# Designing a minibinder against an SCP2 domain

The target is an SCP2 domain-containing protein from Actinomycetota.

Target sequence: MRPAEQIDHDPRETPHMVKWLTQEWLDEFKRLAQSQPERPGASARMQYVVTGGPDGEVRYYWDLENGKLLDTRLGDLPDSEVVLTQSYEDALKIQKGDLDPNAAFMQGRVKVTGNMAKLMSLLPITNSPEYKQLQTEVLAITEF

Starting minibinder: GAEEEVQRLLRKLIVLLSELIETGDEWSEESERLEREKYEVIREIKRIERENGLNDQAEALEEAEKQIREIRRAKLQ

Modelled complex:
């Protein structure tokens, strides 16, 4: 028997669970995101601010280049191009699929400051089937 | 002011572009309506920026619109 024919995992294993909005969660998000396709022009340095949660305010950032997530980390990105601010409650609903992000955005539940054209350049990512699959995979390993 | 109106129109444009991506049939009446609204909003943003000496975001807007067409085309596969 050759090693390549062995099954290396049991599909009945409990998924590895990671607490939402921790550095470990961001690391897992980045790892799962590595399969996202390149998307020329979808580049932005994005600051996220989530307010009013059980652990207080959480600040983290995304550094995207041509559709690829280069870095995501707790803290501030000094040269961020756009800042997205939302309540923990709304962010949780969006993360779970319980609140339509378009409706939230039009209702002013997501405060955006900075270069909004950069945010638009990311819409091909966030509305793609690959990204929706990524969100499903991330949700499956997220502990709230 | 002018900057605030541009921001409002950019928010509207983001929603229109997202709705266009979610629409599967680019020849439907709804898609045609969304396309008209999109171009109207882009035209208005460009007008306000030109008239007020604001930074022109036209290249970023056009690139985002092109990428959205690519996404919609791929979804029809």
């Amino acid at each position: 028997m050759r090693p390549a024919e062995q099954i290396d995992h049991d599909p009945r294993e409990t998924p590895h669970m990671v607490k939402w909005l921790t550095q470990e969660w961001l690391d897992e998000f980045k790892r799962l995101a590595q399969s996202q396709p390149e998307r020329p022009g979808a580049s932005a340095r994005m600051q996220y601010v989530v307010t009013g949660g059980p652990d207080g305010e959480v600040r983290y950032y995304w550094d995207l280049e041509n559709g690829k997530l280069l870095d995501t980390r707790l803290g501030d990105l000094p040269d961020s191009e756009v800042v997205l601010t939302q309540s923990y409650e709304d962010a949780l609903k969006i993360q779970k699929g319980d609140l339509d992000p378009n409706a939230a955005f039009m209702q002013g539940r997501v405060k955006v400051t900075g270069n909004m054209a950069k945010l638009m350049s990311l819409l091909p990512i966030t509305n793609s089937p690959e990204y929706k699959q990524l969100q499903t995979e991330v949700l499956a390993i997220t502990e709230f | 002011g002018a900057e605030e109106e541009v921001q409002r129109l950019l928010r509207k444009l983001i929603v229109l572009l997202s709705e266009l991506i979610e629409t599967g049939d680019e020849w439907s009446e709804e898609s045609e309506r969304l396309e008209r609204e999109k171009y109207e909003v882009i035209r208005e943003i460009k007008r306000i920026e030109r008239e007020n000496g604001l930074n022109d975001q036209a290249e970023a807007l056009e690139e985002a619109e092109k990428q959205i067409r690519e996404i919609r085309r791929a979804k029809l596969q």

Every structure and every effect on binding described here is computed, not measured.

## The loop before helix 3 and the start of helix 1

What does Q57Y do to the starting design, where the binder's loop residue Q57 only grazes the target's N115 and A117? The candidate is predicted to bind worse. It has no reliable pose, so any explanation is tentative, but a rigid aromatic ring may fit this edge less easily than flexible glutamine.

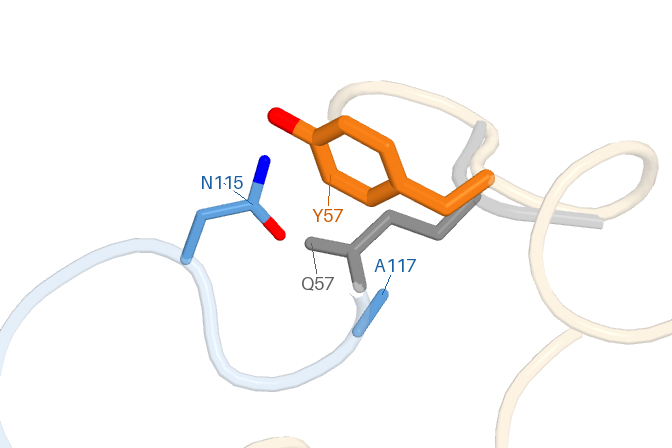
Q57Y near the target's N115 and A117, with the old side chain in gray, the new one in orange and target residues in blue. Dashes in these pictures mark polar contacts in a single prediction; a bond that most other predictions lack is treated as absent in the text.

How does Q7L fare on helix 1, where glutamine brushes the target's G114 and M116? Predicted affinity decreases. The binder's placement is uncertain, leaving no contacts to explain why a hydrophobic residue fails to help beside a methionine.

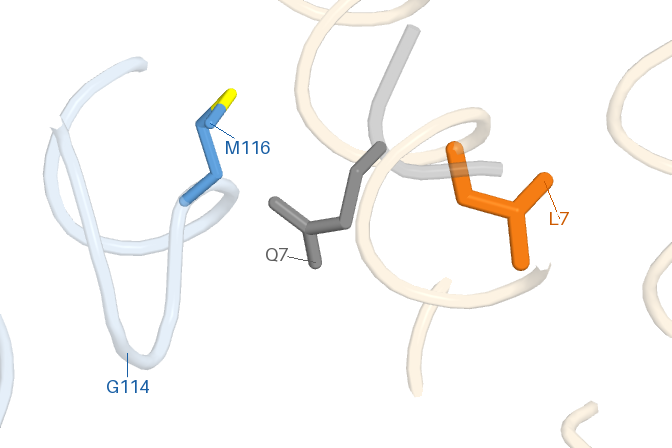
Q7L beside the target's G114 and M116.

## The target's F105, A117 and their neighbors

The binder's R11 rests against the target's F105, and its L61 against M120. What happens with R11H and L61S together? The candidate scores about level with the running best, still the starting design. Without a dependable pose, this is weak evidence that either contact is dispensable.

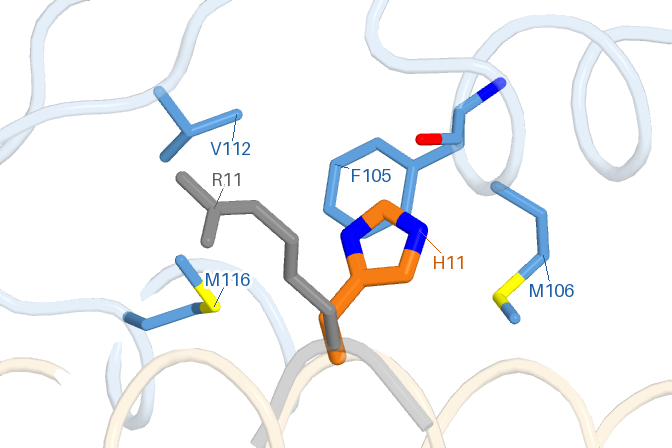
R11H with the target's F105, M106, V112 and M116.

On helix 3, A60 sits against the target's A117. What comes of A60R? Predicted binding hardly changes. The arginine only skims A117, while the binder's A64 picks up that residue and its I21 reaches the target's P124. The long side chain seems tolerated without adding much.

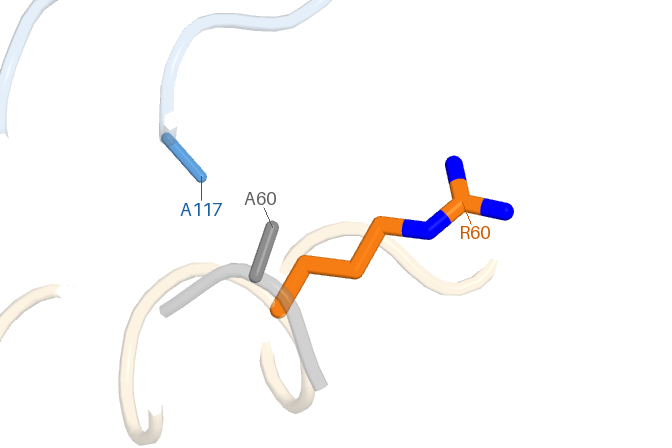
A60R next to the target's A117.

The binder's I14 lies among the target's F105, M116, L119, M120 and L123, while its S18 lightly touches N102, L123 and N127. What is the effect of I14V with S18P? This candidate is expected to be a weaker binder, and its pose is unresolved. Valine may underfill the hydrophobic patch, or proline may disturb helix 1, but the pairing leaves the cause open.

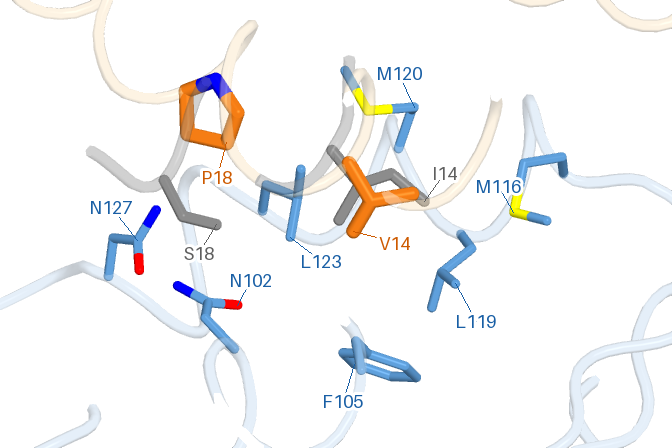
I14V and S18P among the target's N102, F105, M116, L119, M120, L123 and N127.

What about S18W alone, replacing that serine near the target's N102, L123 and N127? It scores about the same as the running best. With no trustworthy pose, there is no evidence that the large ring finds a useful contact.

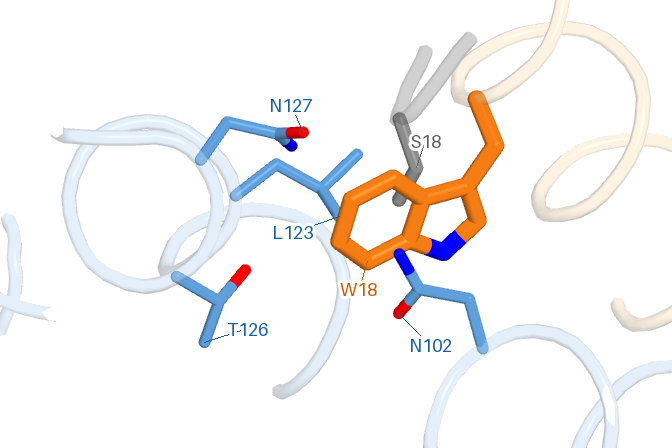
S18W near the target's N102, L123, T126 and N127.

## The edge at the target's N115 and A117

The binder's K12 has no steady target contact, and its Q57 grazes N115 and A117. How do K12R and Q57Y fare together? The candidate scores below the running best and cannot be placed reliably. Since Q57Y alone also lowers predicted affinity, the tyrosine is the likelier cause.

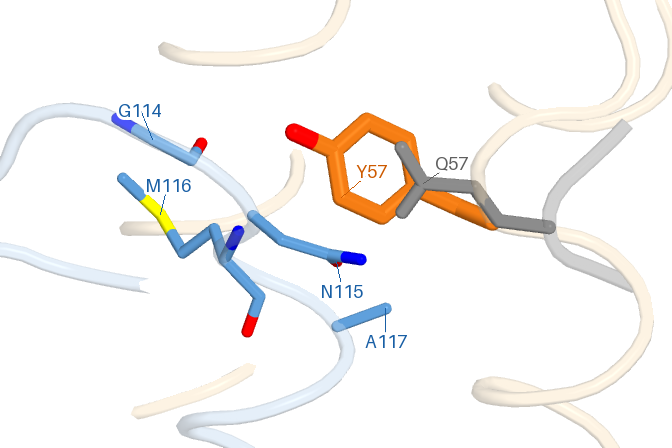
Q57Y alongside the target's G114, N115, M116 and A117.

What does Q57M make of the same light contact with the target's N115 and A117? Predicted affinity stays about where it was. The pose is uncertain, but methionine is unbranched and flexible like glutamine, which may be why it is tolerated more readily than tyrosine.

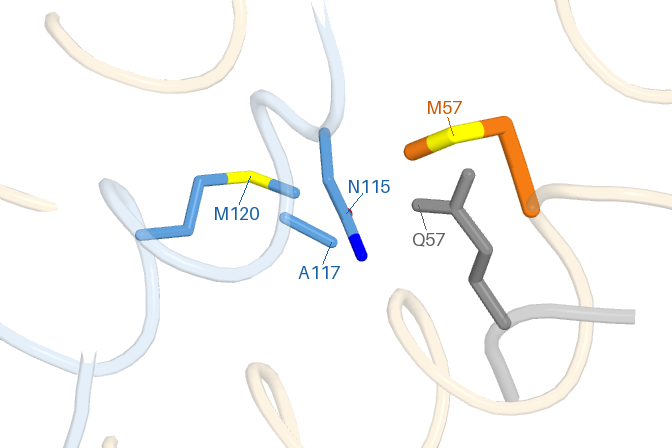
Q57M near the target's N115, A117 and M120.

Where does A60N lead, replacing the alanine that meets the target's A117? The candidate is predicted to bind about as well as before, though without a settled pose. Arginine and asparagine are both neutral in effect here, suggesting a permissive position.

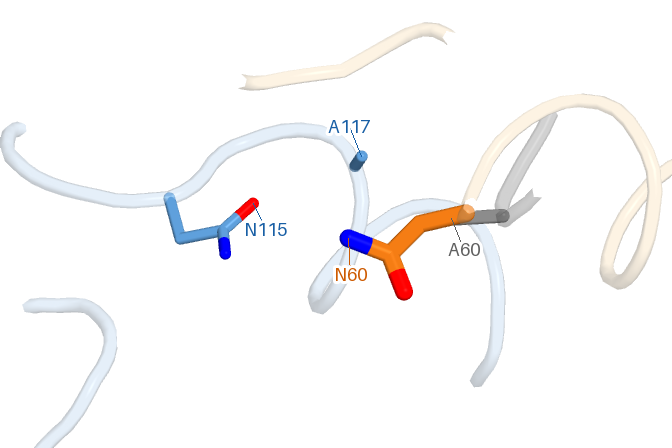
A60N beside the target's N115 and A117.

## Around the target's P124 and M116

The binder's I68 leans on the target's P124. What changes with I68L? The modelled interface is about as good as before. Leucine keeps the P124 contact, so either hydrophobic shape apparently serves. A hydrogen bond also appears between the binder's S18 and the target's N102, but the starting design remains the running best.

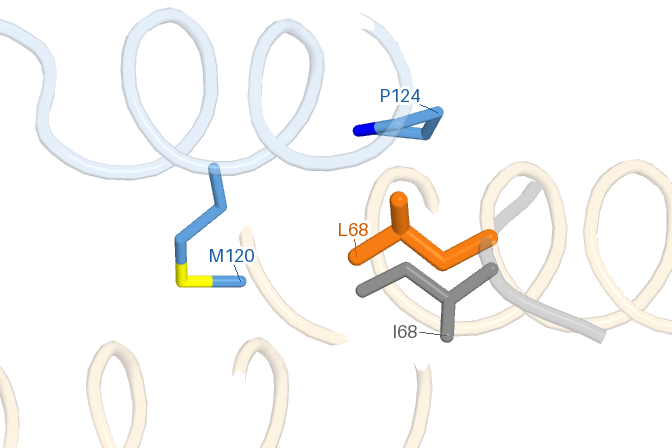
I68L with the target's M120 and P124.

Next door, the binder's Q67 hydrogen-bonds to the backbone of the target's P40 and lies against P124. What does Q67F do? Predicted affinity increases, and this candidate becomes the running best. Phenylalanine gives up the hydrogen bond but covers the target's G41, S121 and P124. Elsewhere, the binder's S18 bonds to N102 and its A64 loses contact with M120. Glycine and proline offer good surfaces for a flat ring, and that packing probably outweighs the lost bond.

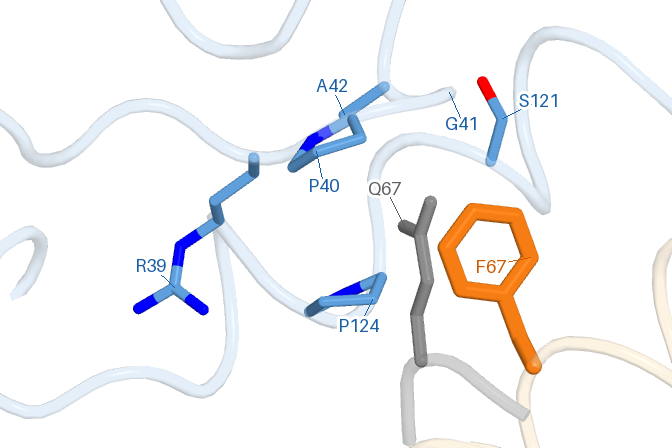
Q67F among the target's R39, P40, G41, A42, S121 and P124.

In this design, the binder's L10 contacts the target's M116. How does L10A affect the fit? The modelled interface improves, and L10A is carried forward with Q67F. Alanine still touches M116, while the binder's I14 gains contact with M116 and its L61 with M116 and A117. A smaller side chain may let these neighbors settle closer.

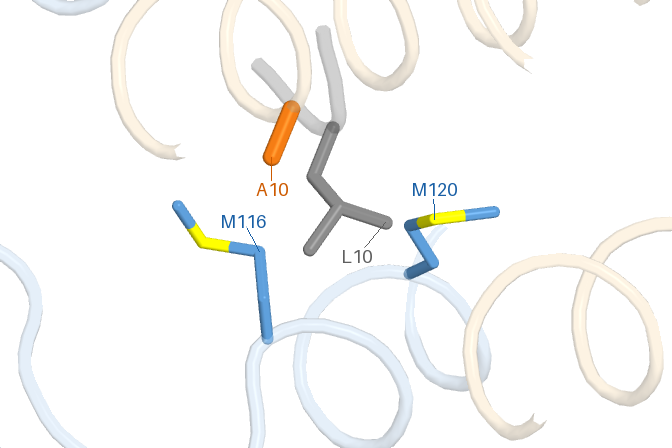
L10A by the target's M116 and M120.

## The target's face from F105 to N127

In the running best, the binder's A64 faces the target's A117 and M120 and touches both. What follows from A64F? The candidate is predicted to bind far worse and is dropped. No reliable pose emerges. Where even alanine reaches the target, there is probably too little room for a phenyl ring.

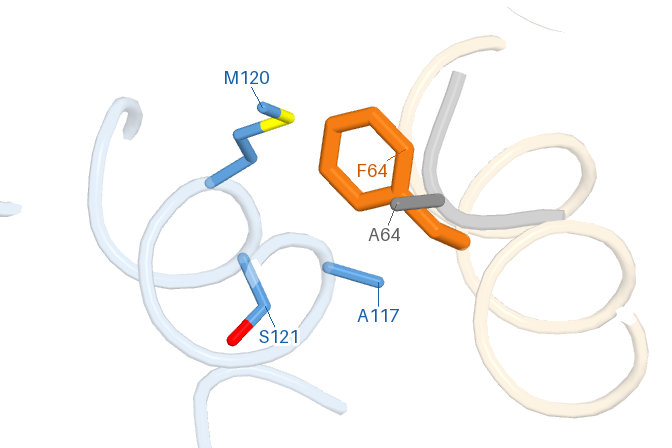
A64F facing the target's A117, M120 and S121.

The binder's R11 lies against the target's F105, and its L17 against M120 and L123. What do R11K and L17F do together? This candidate scores far below the running best, with no dependable placement. Lysine lacks arginine's flat guanidinium group, and phenylalanine may crowd M120. The earlier candidate carrying R11H was roughly neutral, which casts some suspicion on L17F, but neither mutation is tested alone.

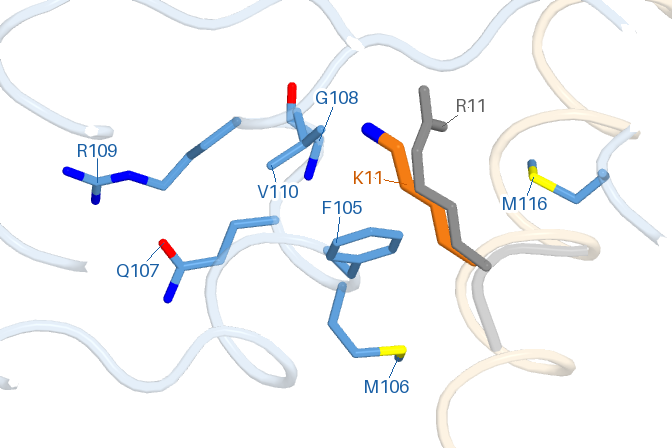
R11K near the target's F105, M106 and residues Q107 to V110.

How about I21L with A60E, where the binder's I21 contacts the target's L123 and N127 and its A60 now only brushes A117? The candidate is expected to be a stronger binder, so both mutations join the running best. Leucine keeps the same partners, and glutamate lightly touches the target's N115 and A117. Leucine may suit the helix better, or glutamate may find a polar partner in N115. The contacts change little, and neither mutation can be credited separately.

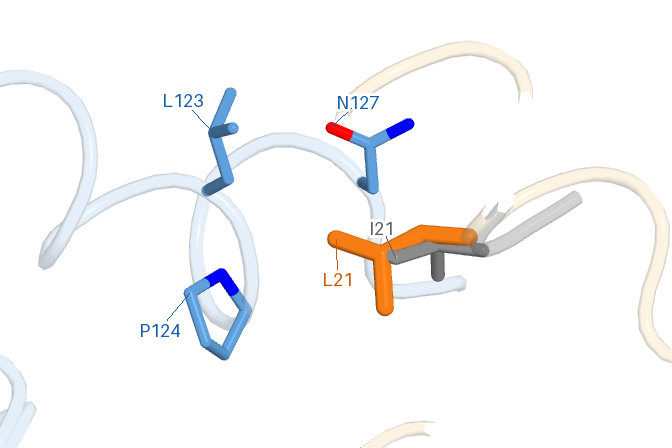
I21L against the target's L123, P124 and N127.

The binder's I14 still sits among the target's F105, M116, L119, M120 and L123. What happens with I14H? The candidate is predicted to bind better and becomes the running best. Histidine lets go of M116 but keeps the other partners. Its flat ring may fit well beside F105, though the contacts alone do not explain why a more polar residue is favored on this hydrophobic patch.

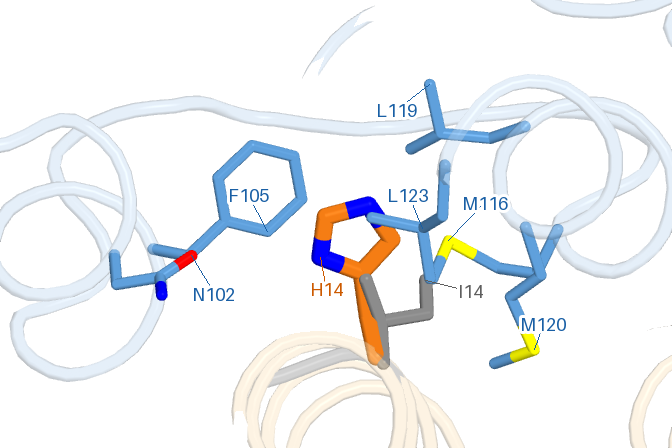
I14H among the target's N102, F105, M116, L119, M120 and L123.

## The target's G41 loop

The binder's F67 spans the target's G41, S121 and P124. What does F67W bring? Predicted affinity decreases, so phenylalanine stays. Tryptophan keeps those contacts and adds the target's A42, a reminder that touching more need not mean fitting better. With phenylalanine ahead of both glutamine and tryptophan, the site seems to suit a ring of moderate size.

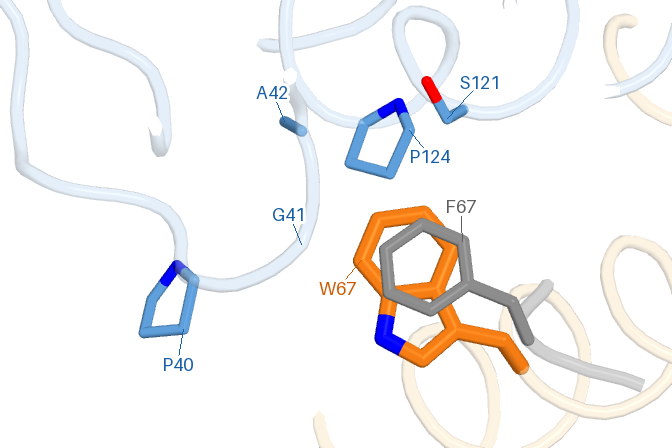
F67W with the target's P40, G41, A42, S121 and P124.

## What this target wants

The best design overall carries L10A, I14H, I21L, A60E and Q67F. It is predicted to bind far better than the start, and its interface is modelled with confidence.

Final sequence: GAEEEVQRLARKLHVLLSELLETGDEWSEESERLEREKYEVIREIKRIERENGLNDQAEELEEAEKFIREIRRAKLQ

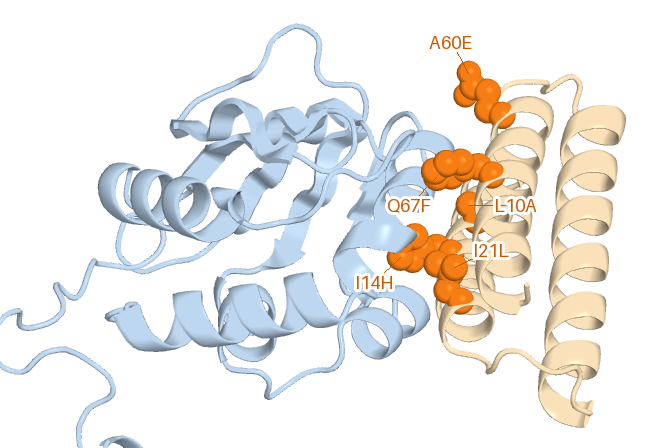
The final complex, with the target in pale blue, the binder in pale orange and the side chains that differ from the start as orange spheres.

The predictions favor a binder that lays helices 1 and 3 across the target's hydrophobic face. The target's M120 is central, met by the binder's L13, H14, L17, L61 and A64. The binder's H14 also reaches F105, L119 and L123, and its L21 covers L123. The target's P124 takes the binder's F67, I68 and I71.

Size appears to matter as much as hydrophobicity. The predictions favor alanine at binder positions 10 and 64, histidine over isoleucine at 14, and phenylalanine at 67, while isoleucine or leucine serves at 68.

Polar contacts line the rim of the final model. The binder's R11 hydrogen-bonds to the backbone of the target's F105, S18 to N102 and N127, and E60 to N115. The binder's E22 bonds to the target's N127 and forms a salt bridge with K132. What each bond contributes is not isolated.

The predictions argue most strongly against phenylalanine at binder position 64 and the pairing of R11K with L17F. They also disfavor leucine at 7, tyrosine at 57, tryptophan at 67, and I14V combined with S18P.